Q: The target is a transposase, with this sequence: MRCAHWRRVPLDLAQEAREKSAATHIDRAVQCQLSAHDGCEHFGLLTDDGAYGTALWLRWYGTGEVELVVLPDCPVVAPWPDGEGCCLFADHTKQHTWKYAPEGASCAN

The starting design is a 68-residue minibinder: SSAILKRILRLARETNPYKLSRVRLYWEKARGDEKFFQKVYKRYTSELSPSDALLVILYAIRKKYVNQ

Predicted complex (target, then binder):
């Protein structure tokens, strides 16, 4: 099950992200990509681009602090034969994204 | 004949048309791996907004077929 939190992207951070990634469009809001958790720390993907195996993320804490961060890609892939890469960042402490239920309506229970 | 390519192109057109060329590039780089494209499309459109789904799908494809 995926975290349901999302955050509006501040305009200054969106501009910074466009400058850092050559992206022409940054969404006005992003959803946290972590698995469901009780913590206040959230990460939303701003671009699918990155130099040298990185991506730009919006990191925020609850309704408060928000910042742009450049994070290296998580290197873990699903076991053979799947081979799907995790779509998070290196050293995250949450479930890898290929473990998320493909049919969220299963009540992932 | 790729229904999944058409679906992802539609997703891009509706959310971020600037990504249309990247969708096509990634399809070529993946040599038309329909099974993988279908899997990531299903996984990431199930719980994400259309805009977030597009970005994460492209990120997943980049990691498997572009950043080798």
């Amino acid at each position: 099950m995926r975290c349901a939190h999302w955050r509006r992207v501040p305009l200054d951070l969106a501009q910074e992200a466009r400058e850092k990634s050559a992206a022409t469009h940054i969404d006005r809001a992003v959803q946290c990509q972590l698995s469901a958790h009780d913590g206040c720390e959230h990460f939303g993907l701003l671009t699918d681009d990155g130099a040298y195996g990185t991506a730009l993320w919006l990191r925020w804490y609850g309704t408060g602090e928000v910042e742009l961060v450049v994070l290296p890609d998580c290197p873990v892939v699903a076991p053979w034969p799947d081979g799907e890469g995790c779509c998070l960042f290196a050293d995250h402490t949450k479930q890898h994204t290929w473990k998320y239920a493909p049919e969220g309506a299963s009540c992932a229970n | 004949s790729s229904a999944i390519l058409k679906r992802i192109l539609r997703l891009a057109r509706e959310t971020n048309p600037y990504k249309l060329s990247r969708v096509r590039l990634y399809w070529e780089k993946a040599r038309g791996d329909e099974k993988f494209f279908q899997k990531v499309y299903k996984r990431y459109t199930s719980e994400l907004s259309p805009s977030d789904a597009l970005l994460v799908i492209l990120y997943a494809i980049r990691k498997k077929y572009v950043n080798q």

All structures and binding outcomes here are predicted from models of the complex, not measured.

What happens when binder Arg43 is mutated to Leu?

A: Arg43, in helix 3, forms a salt bridge with target Glu84, rests against Trp98 and hydrogen-bonds to that residue's backbone. Predicted binding is weaker with Leu. The mutant cannot be placed reliably on the target, but a leucine side chain could supply neither polar interaction, which probably accounts for the loss.

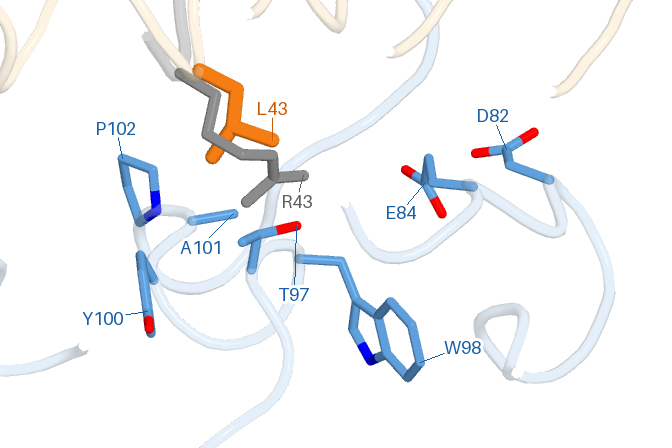
Binder Arg43 to Leu, with the old side chain gray, the new one orange and target residues, including Glu84 and Trp98, blue. Dashes in these pictures mark polar contacts in a single prediction; the description keeps to bonds found in a majority of the models.

Q: What about Val56 to Glu in the binder's helix 4?

A: Val56 sits against target Cys87. This mutant scores far below the starting design. Its binding position is uncertain, though a charge is likely to be costly in a small nonpolar contact.

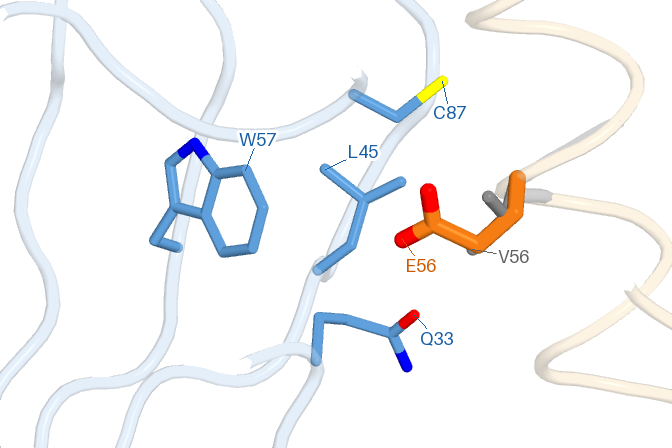
Val56 to Glu, overlaid on the earlier design's pose, with target Leu45, Trp57 and Cys87.

Q: And binder Ser51 to Arg?

A: Ser51 only grazes target Asp27. With Arg, predicted binding is weaker. Pairing with the aspartate might seem plausible, but no dependable model of the complex emerges, so the cause stays open.

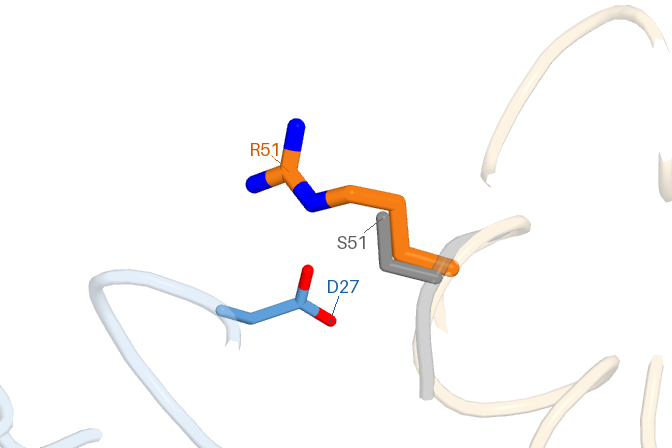
Ser51 to Arg beside target Asp27.

Q: How does binder Lys64 to Asn fare?

A: Lys64 makes only faint contact with target Asp82 and Gly83. The mutant scores below the start, which remains the working design. Its contacts cannot be read with confidence; losing a positive charge near an acidic loop may be the cost.

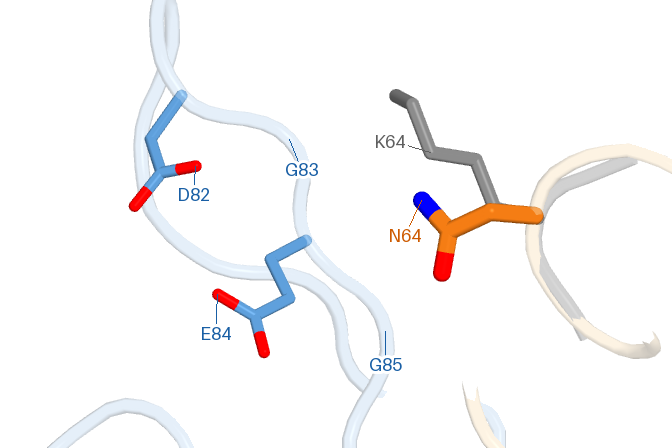
Lys64 to Asn, with the target loop from Asp82 to Gly85.

Q: What does Asp52 to Gln do in the binder?

A: Asp52, in helix 4, hydrogen-bonds to the backbone of target Gln31 and lies near Asp27, another negative charge. Predicted binding is stronger, and this mutant becomes the working design. Gln52 keeps the backbone bond, hydrogen-bonds to Asp27 and fits against target Trp6, Val30 and Gln31. Nearby, binder Ser49 now meets target Trp6, and binder Ser51 bonds to Asp27. The neutral amide probably helps by turning a repulsion into a hydrogen bond.

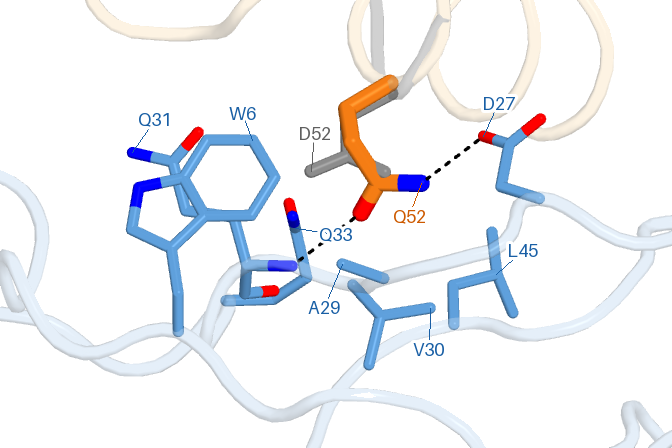
Asp52 to Gln among target Trp6, Asp27, Val30 and Gln31.

Q: Suppose binder Leu55 is changed to Ala?

A: Leu55 lies along the target stretch from Leu45 to Asp48. The mutant scores below the working design. Ala55 hardly reaches Leu45 and Asp48, and binder Gln52 loses its contact with target Trp6 and its bond to Asp27, bonding to Gln33 instead. A methyl group seems too small to cover this strand.

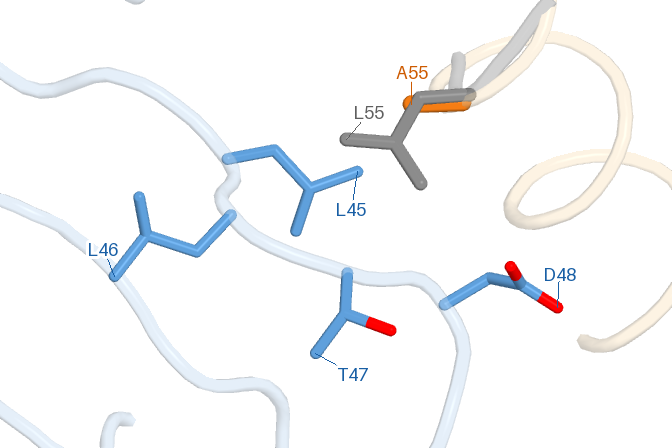
Leu55 to Ala, with target Leu45, Leu46, Thr47 and Asp48.

Q: What about two binder mutations together, Asn16 to Met and Tyr59 to Phe?

A: Asn16, in a loop, touches target His25. Tyr59, in helix 4, contacts target Leu45, Ala55, Asp73 and Cys87, and hydrogen-bonds to Asp73 and the Leu88 backbone. Predicted binding is much weaker for the pair. Met16 still touches His25, while Phe59 keeps only its packing with Asp73 and Cys87. Binder Glu47 and Gln52 also lose bonds to target Gln31. The missing hydroxyl is a reasonable suspect, but the two mutations cannot be separated.

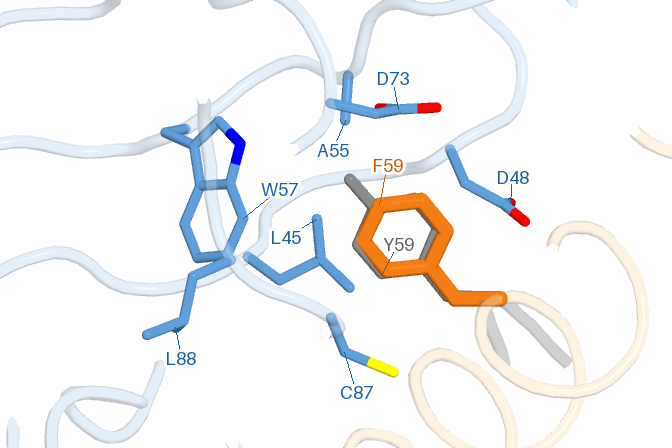
Tyr59 to Phe, with target Leu45, Asp73, Cys87 and Leu88.

Q: And binder Arg62 to Lys?

A: Arg62, in helix 4, forms a salt bridge with target Asp73 and bonds to the backbones of Asp48 and Thr54. The mutant scores above the working design, so Lys62 is carried forward with Gln52. The lysine concentrates on Asp48, keeping the backbone bond and adding packing and a salt bridge, while binder Lys19 and Arg22 give up their bridges to it. Binder Tyr59 gains contact with Asp48, and binder Arg43 with target Arg2 and Tyr100. The smaller cation may suit Asp48 better, although these wider shifts could contribute.

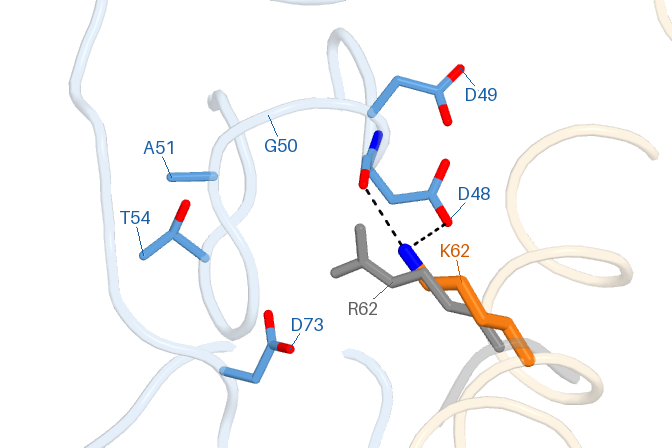
Arg62 to Lys near target Asp48, Thr54 and Asp73.

Q: What comes of binder Gln52 to Arg?

A: Gln52 at this point touches target Val30 and hydrogen-bonds to Asp27 and the Gln31 backbone. Arg makes predicted binding much weaker. Its own contacts look attractive: a salt bridge with Asp27, packing with Trp6 and Val30, and bonds to Gln33 and the Leu45 backbone. They do not explain the drop. However, binder Arg43 and Glu47 lose hydrogen bonds to target Arg2, so accommodating the longer side chain may disturb helix 3.

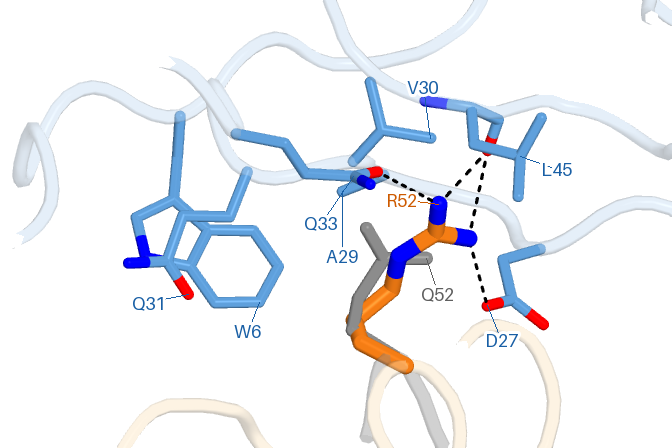
Gln52 to Arg, with target Trp6, Asp27, Val30, Gln33 and Leu45.

Q: How does the binder do with Lys42 to Tyr plus Lys63 to Ile?

A: Lys42, in helix 3, just brushes target Pro102 and Glu103. Lys63, in helix 4, hydrogen-bonds to the backbones of target Cys74 and Cys86. This mutant scores below the working design. Tyr42 scarcely meets target Cys107, and Ile63 lies against Asp73 and Gly85 without the backbone bonds. Binder Asn67 gains a bond to target Asp73, but binder Arg43 loses its hold on Trp98. Removing the Lys63 amine may matter, though neither mutation is isolated.

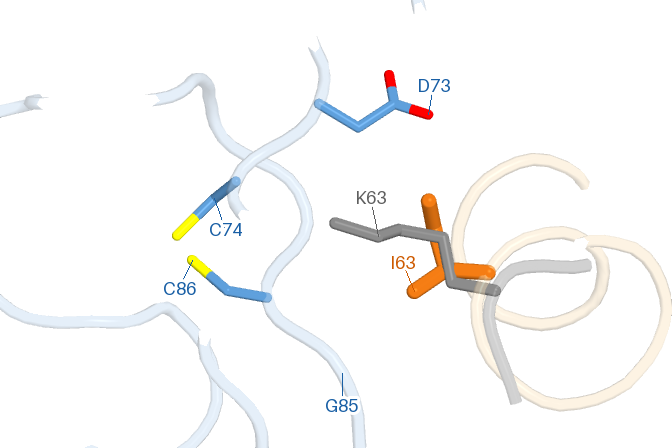
Lys63 to Ile, with target Asp73, Cys74, Gly85 and Cys86.

Q: What about binder Gln52 to Tyr?

A: The glutamine links target Asp27 and the Gln31 backbone while resting on Val30. Tyr scores far below it. The ring contacts target Val30, Gln31, Gln33 and Leu45, and the residue bonds to the Gln31 and Leu45 backbones, but the Asp27 bond is gone. Binder Arg43 also loses bonds to target Arg2 and Tyr100. As with Arg, extra bulk here appears to come at the expense of contacts elsewhere.

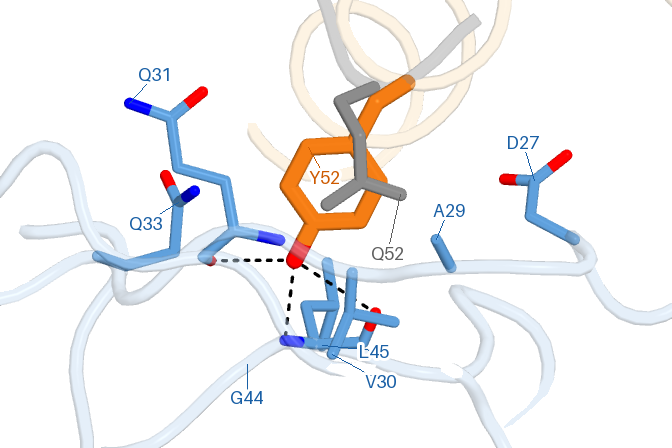
Gln52 to Tyr among target Asp27, Val30, Gln31, Gln33 and Leu45.

Q: And binder Leu55 to Glu?

A: In the working design, Leu55 leans on target Leu45. Predicted binding is much weaker after the change. Glu55 brings a negative charge close to target Asp48, and binder Arg43 and Glu47 lose bonds to target Arg2. Taken with the Ala mutant, this suggests that the position needs nonpolar bulk and tolerates an acid poorly.

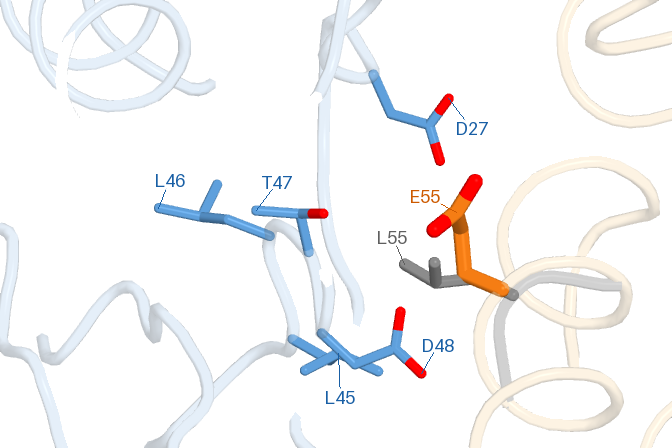
Leu55 to Glu, with target Asp27, Leu45 and Asp48.

Q: What if binder Tyr59 to Phe is combined with Lys62 to Leu?

A: Tyr59 contacts target Leu45, Asp48 and Cys87 and hydrogen-bonds to Asp73, while Lys62 holds Asp48 through a salt bridge and a backbone bond. The combination scores far below the working design. There is no trustworthy bound arrangement to inspect. Both mutations remove groups that bond to target aspartates, so either or both could be responsible.

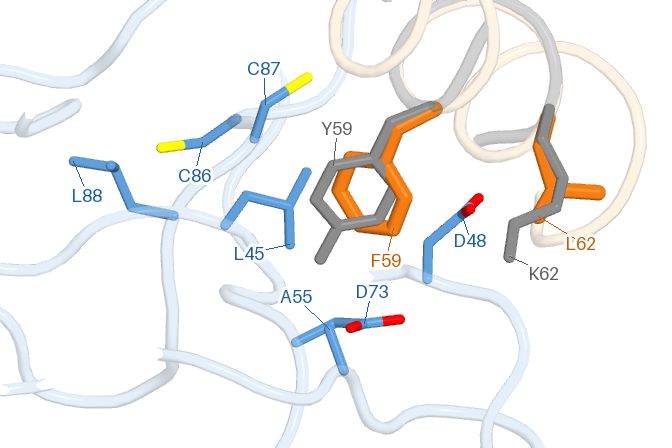
Tyr59 to Phe and Lys62 to Leu, superimposed on the earlier design's pose, with target Asp48, Asp73 and Cys87.

Q: How about Lys39 to Arg with Tyr59 to Arg in the binder?

A: Lys39, in helix 3, forms salt bridges with target Asp82 and Glu84, and Tyr59 has the packing and Asp73 bond just described. Predicted binding is about unchanged, and the working design stays as it is. Arg39 keeps only the Asp82 bridge. Arg59 loses target Leu45 but still lies against Asp48 and Cys87, forms salt bridges with Asp48 and Asp73, and bonds to the Cys87 and Leu88 backbones. Position 59 may therefore accept another large hydrogen-bond donor, although the two mutations could be offsetting each other.

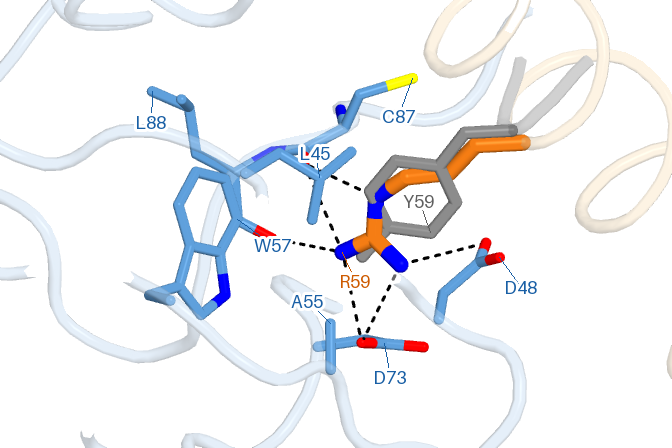
Tyr59 to Arg, with target Asp48, Asp73, Cys87 and Leu88.

Q: What happens with binder Gln52 to Thr?

A: Gln52 reaches target Asp27, Val30 and the Gln31 backbone. With Thr, predicted binding is much weaker. Thr52 makes only glancing contact with Asp27, Gln31 and Gln33, and binder Arg43 and Glu47 again lose their bonds to target Arg2. Threonine is polar but probably too short, so reach seems to matter as well as chemistry.

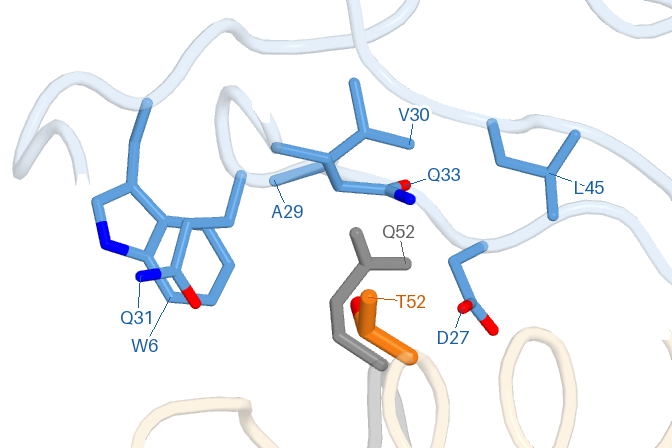
Gln52 to Thr near target Asp27, Val30, Gln31 and Gln33.

Q: And binder Tyr18 to Glu together with Ser49 to Phe?

A: Tyr18, in helix 2, lightly touches target Thr24. Ser49, in the loop before helix 4, contacts target Trp6 and bonds to Gln31 through its own backbone. This mutant scores above the working design and replaces it. Glu18 hydrogen-bonds to Thr24, while Phe49 keeps the backbone bond and settles against both Trp6 and Gln31. Binder Arg22 regains its bridge to target Asp48 and binder Gln52 adds a bond to the Leu45 backbone, though binder Arg43 lets go of Trp98. The aromatic packing, the Thr24 bond or both could explain the gain.

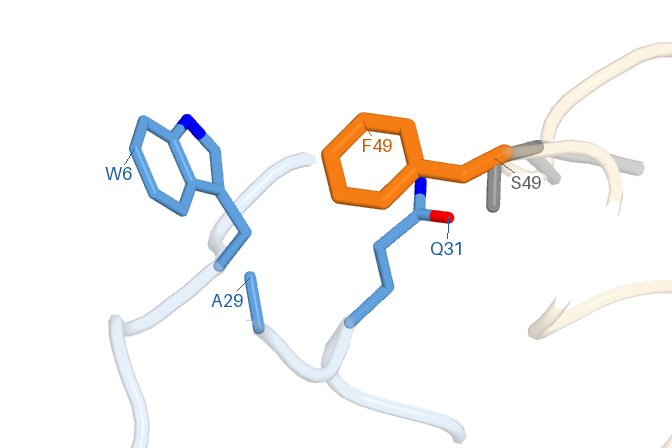
Ser49 to Phe, with target Trp6, Ala29 and Gln31.

Q: What does binder Lys63 to Met do?

A: Lys63 bonds to the backbones of target Cys74 and Cys86 and touches Gly85. Predicted binding is much weaker with Met, so the lysine stays. The mutant's placement is unresolved, but methionine offers similar length without the charged amine. That points to the amine's importance, in keeping with the earlier mutant containing Ile63.

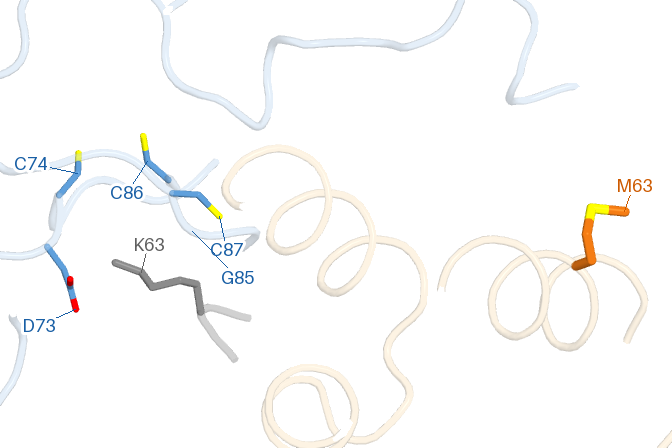
Lys63 to Met, laid over the earlier design's pose, with target Cys74, Gly85 and Cys86.

Q: Which design is best overall?

A: The one carrying Tyr18 to Glu, Ser49 to Phe, Asp52 to Gln and Arg62 to Lys. It scores far above the start, and its interface is predicted with confidence. Its sequence is: SSAILKRILRLARETNPEKLSRVRLYWEKARGDEKFFQKVYKRYTSELFPSQALLVILYAIKKKYVNQ

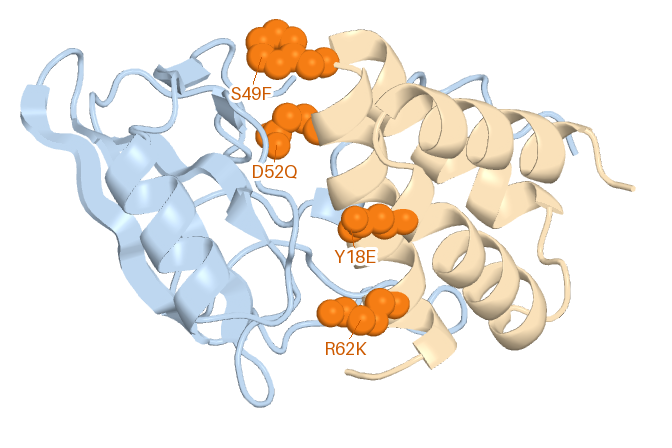
The whole final complex, with the target pale blue, the binder pale orange and the side chains that differ from the start as orange spheres.

Q: What does this target want from a binder?

A: The predictions favor positive charges and hydrogen-bond donors facing the target's acidic loops, around a small nonpolar center, with binder helix 4 carrying much of the interface. That center is binder Leu55 and Val56, which in the models meet target Leu45 and Cys87 respectively. An acid at either position is strongly disfavored, and shrinking Leu55 also costs.

At binder position 52, Gln is preferred, apparently because it is neutral and the right length to bond to both target Asp27 and the Gln31 backbone. Asp scores below it, and Arg, Tyr and Thr far below. Position 59 seems to need a large side chain that can bond to target Asp73: Tyr, or possibly Arg. Both mutants containing Phe there fare poorly, though each carries another mutation.

Among the binder's cations, the predictions favor Lys62 at target Asp48, Lys63 at the Cys74 and Cys86 backbones, Lys64 near Asp82, and Arg43 at Glu84. Neutral replacements for these are best avoided, but added positive charge is no general remedy, as Arg at 51 and 52 shows. Toward the edge, binder Phe49 against target Trp6 and binder Glu18 at target Thr24 are favored as a pair, with their separate contributions unknown.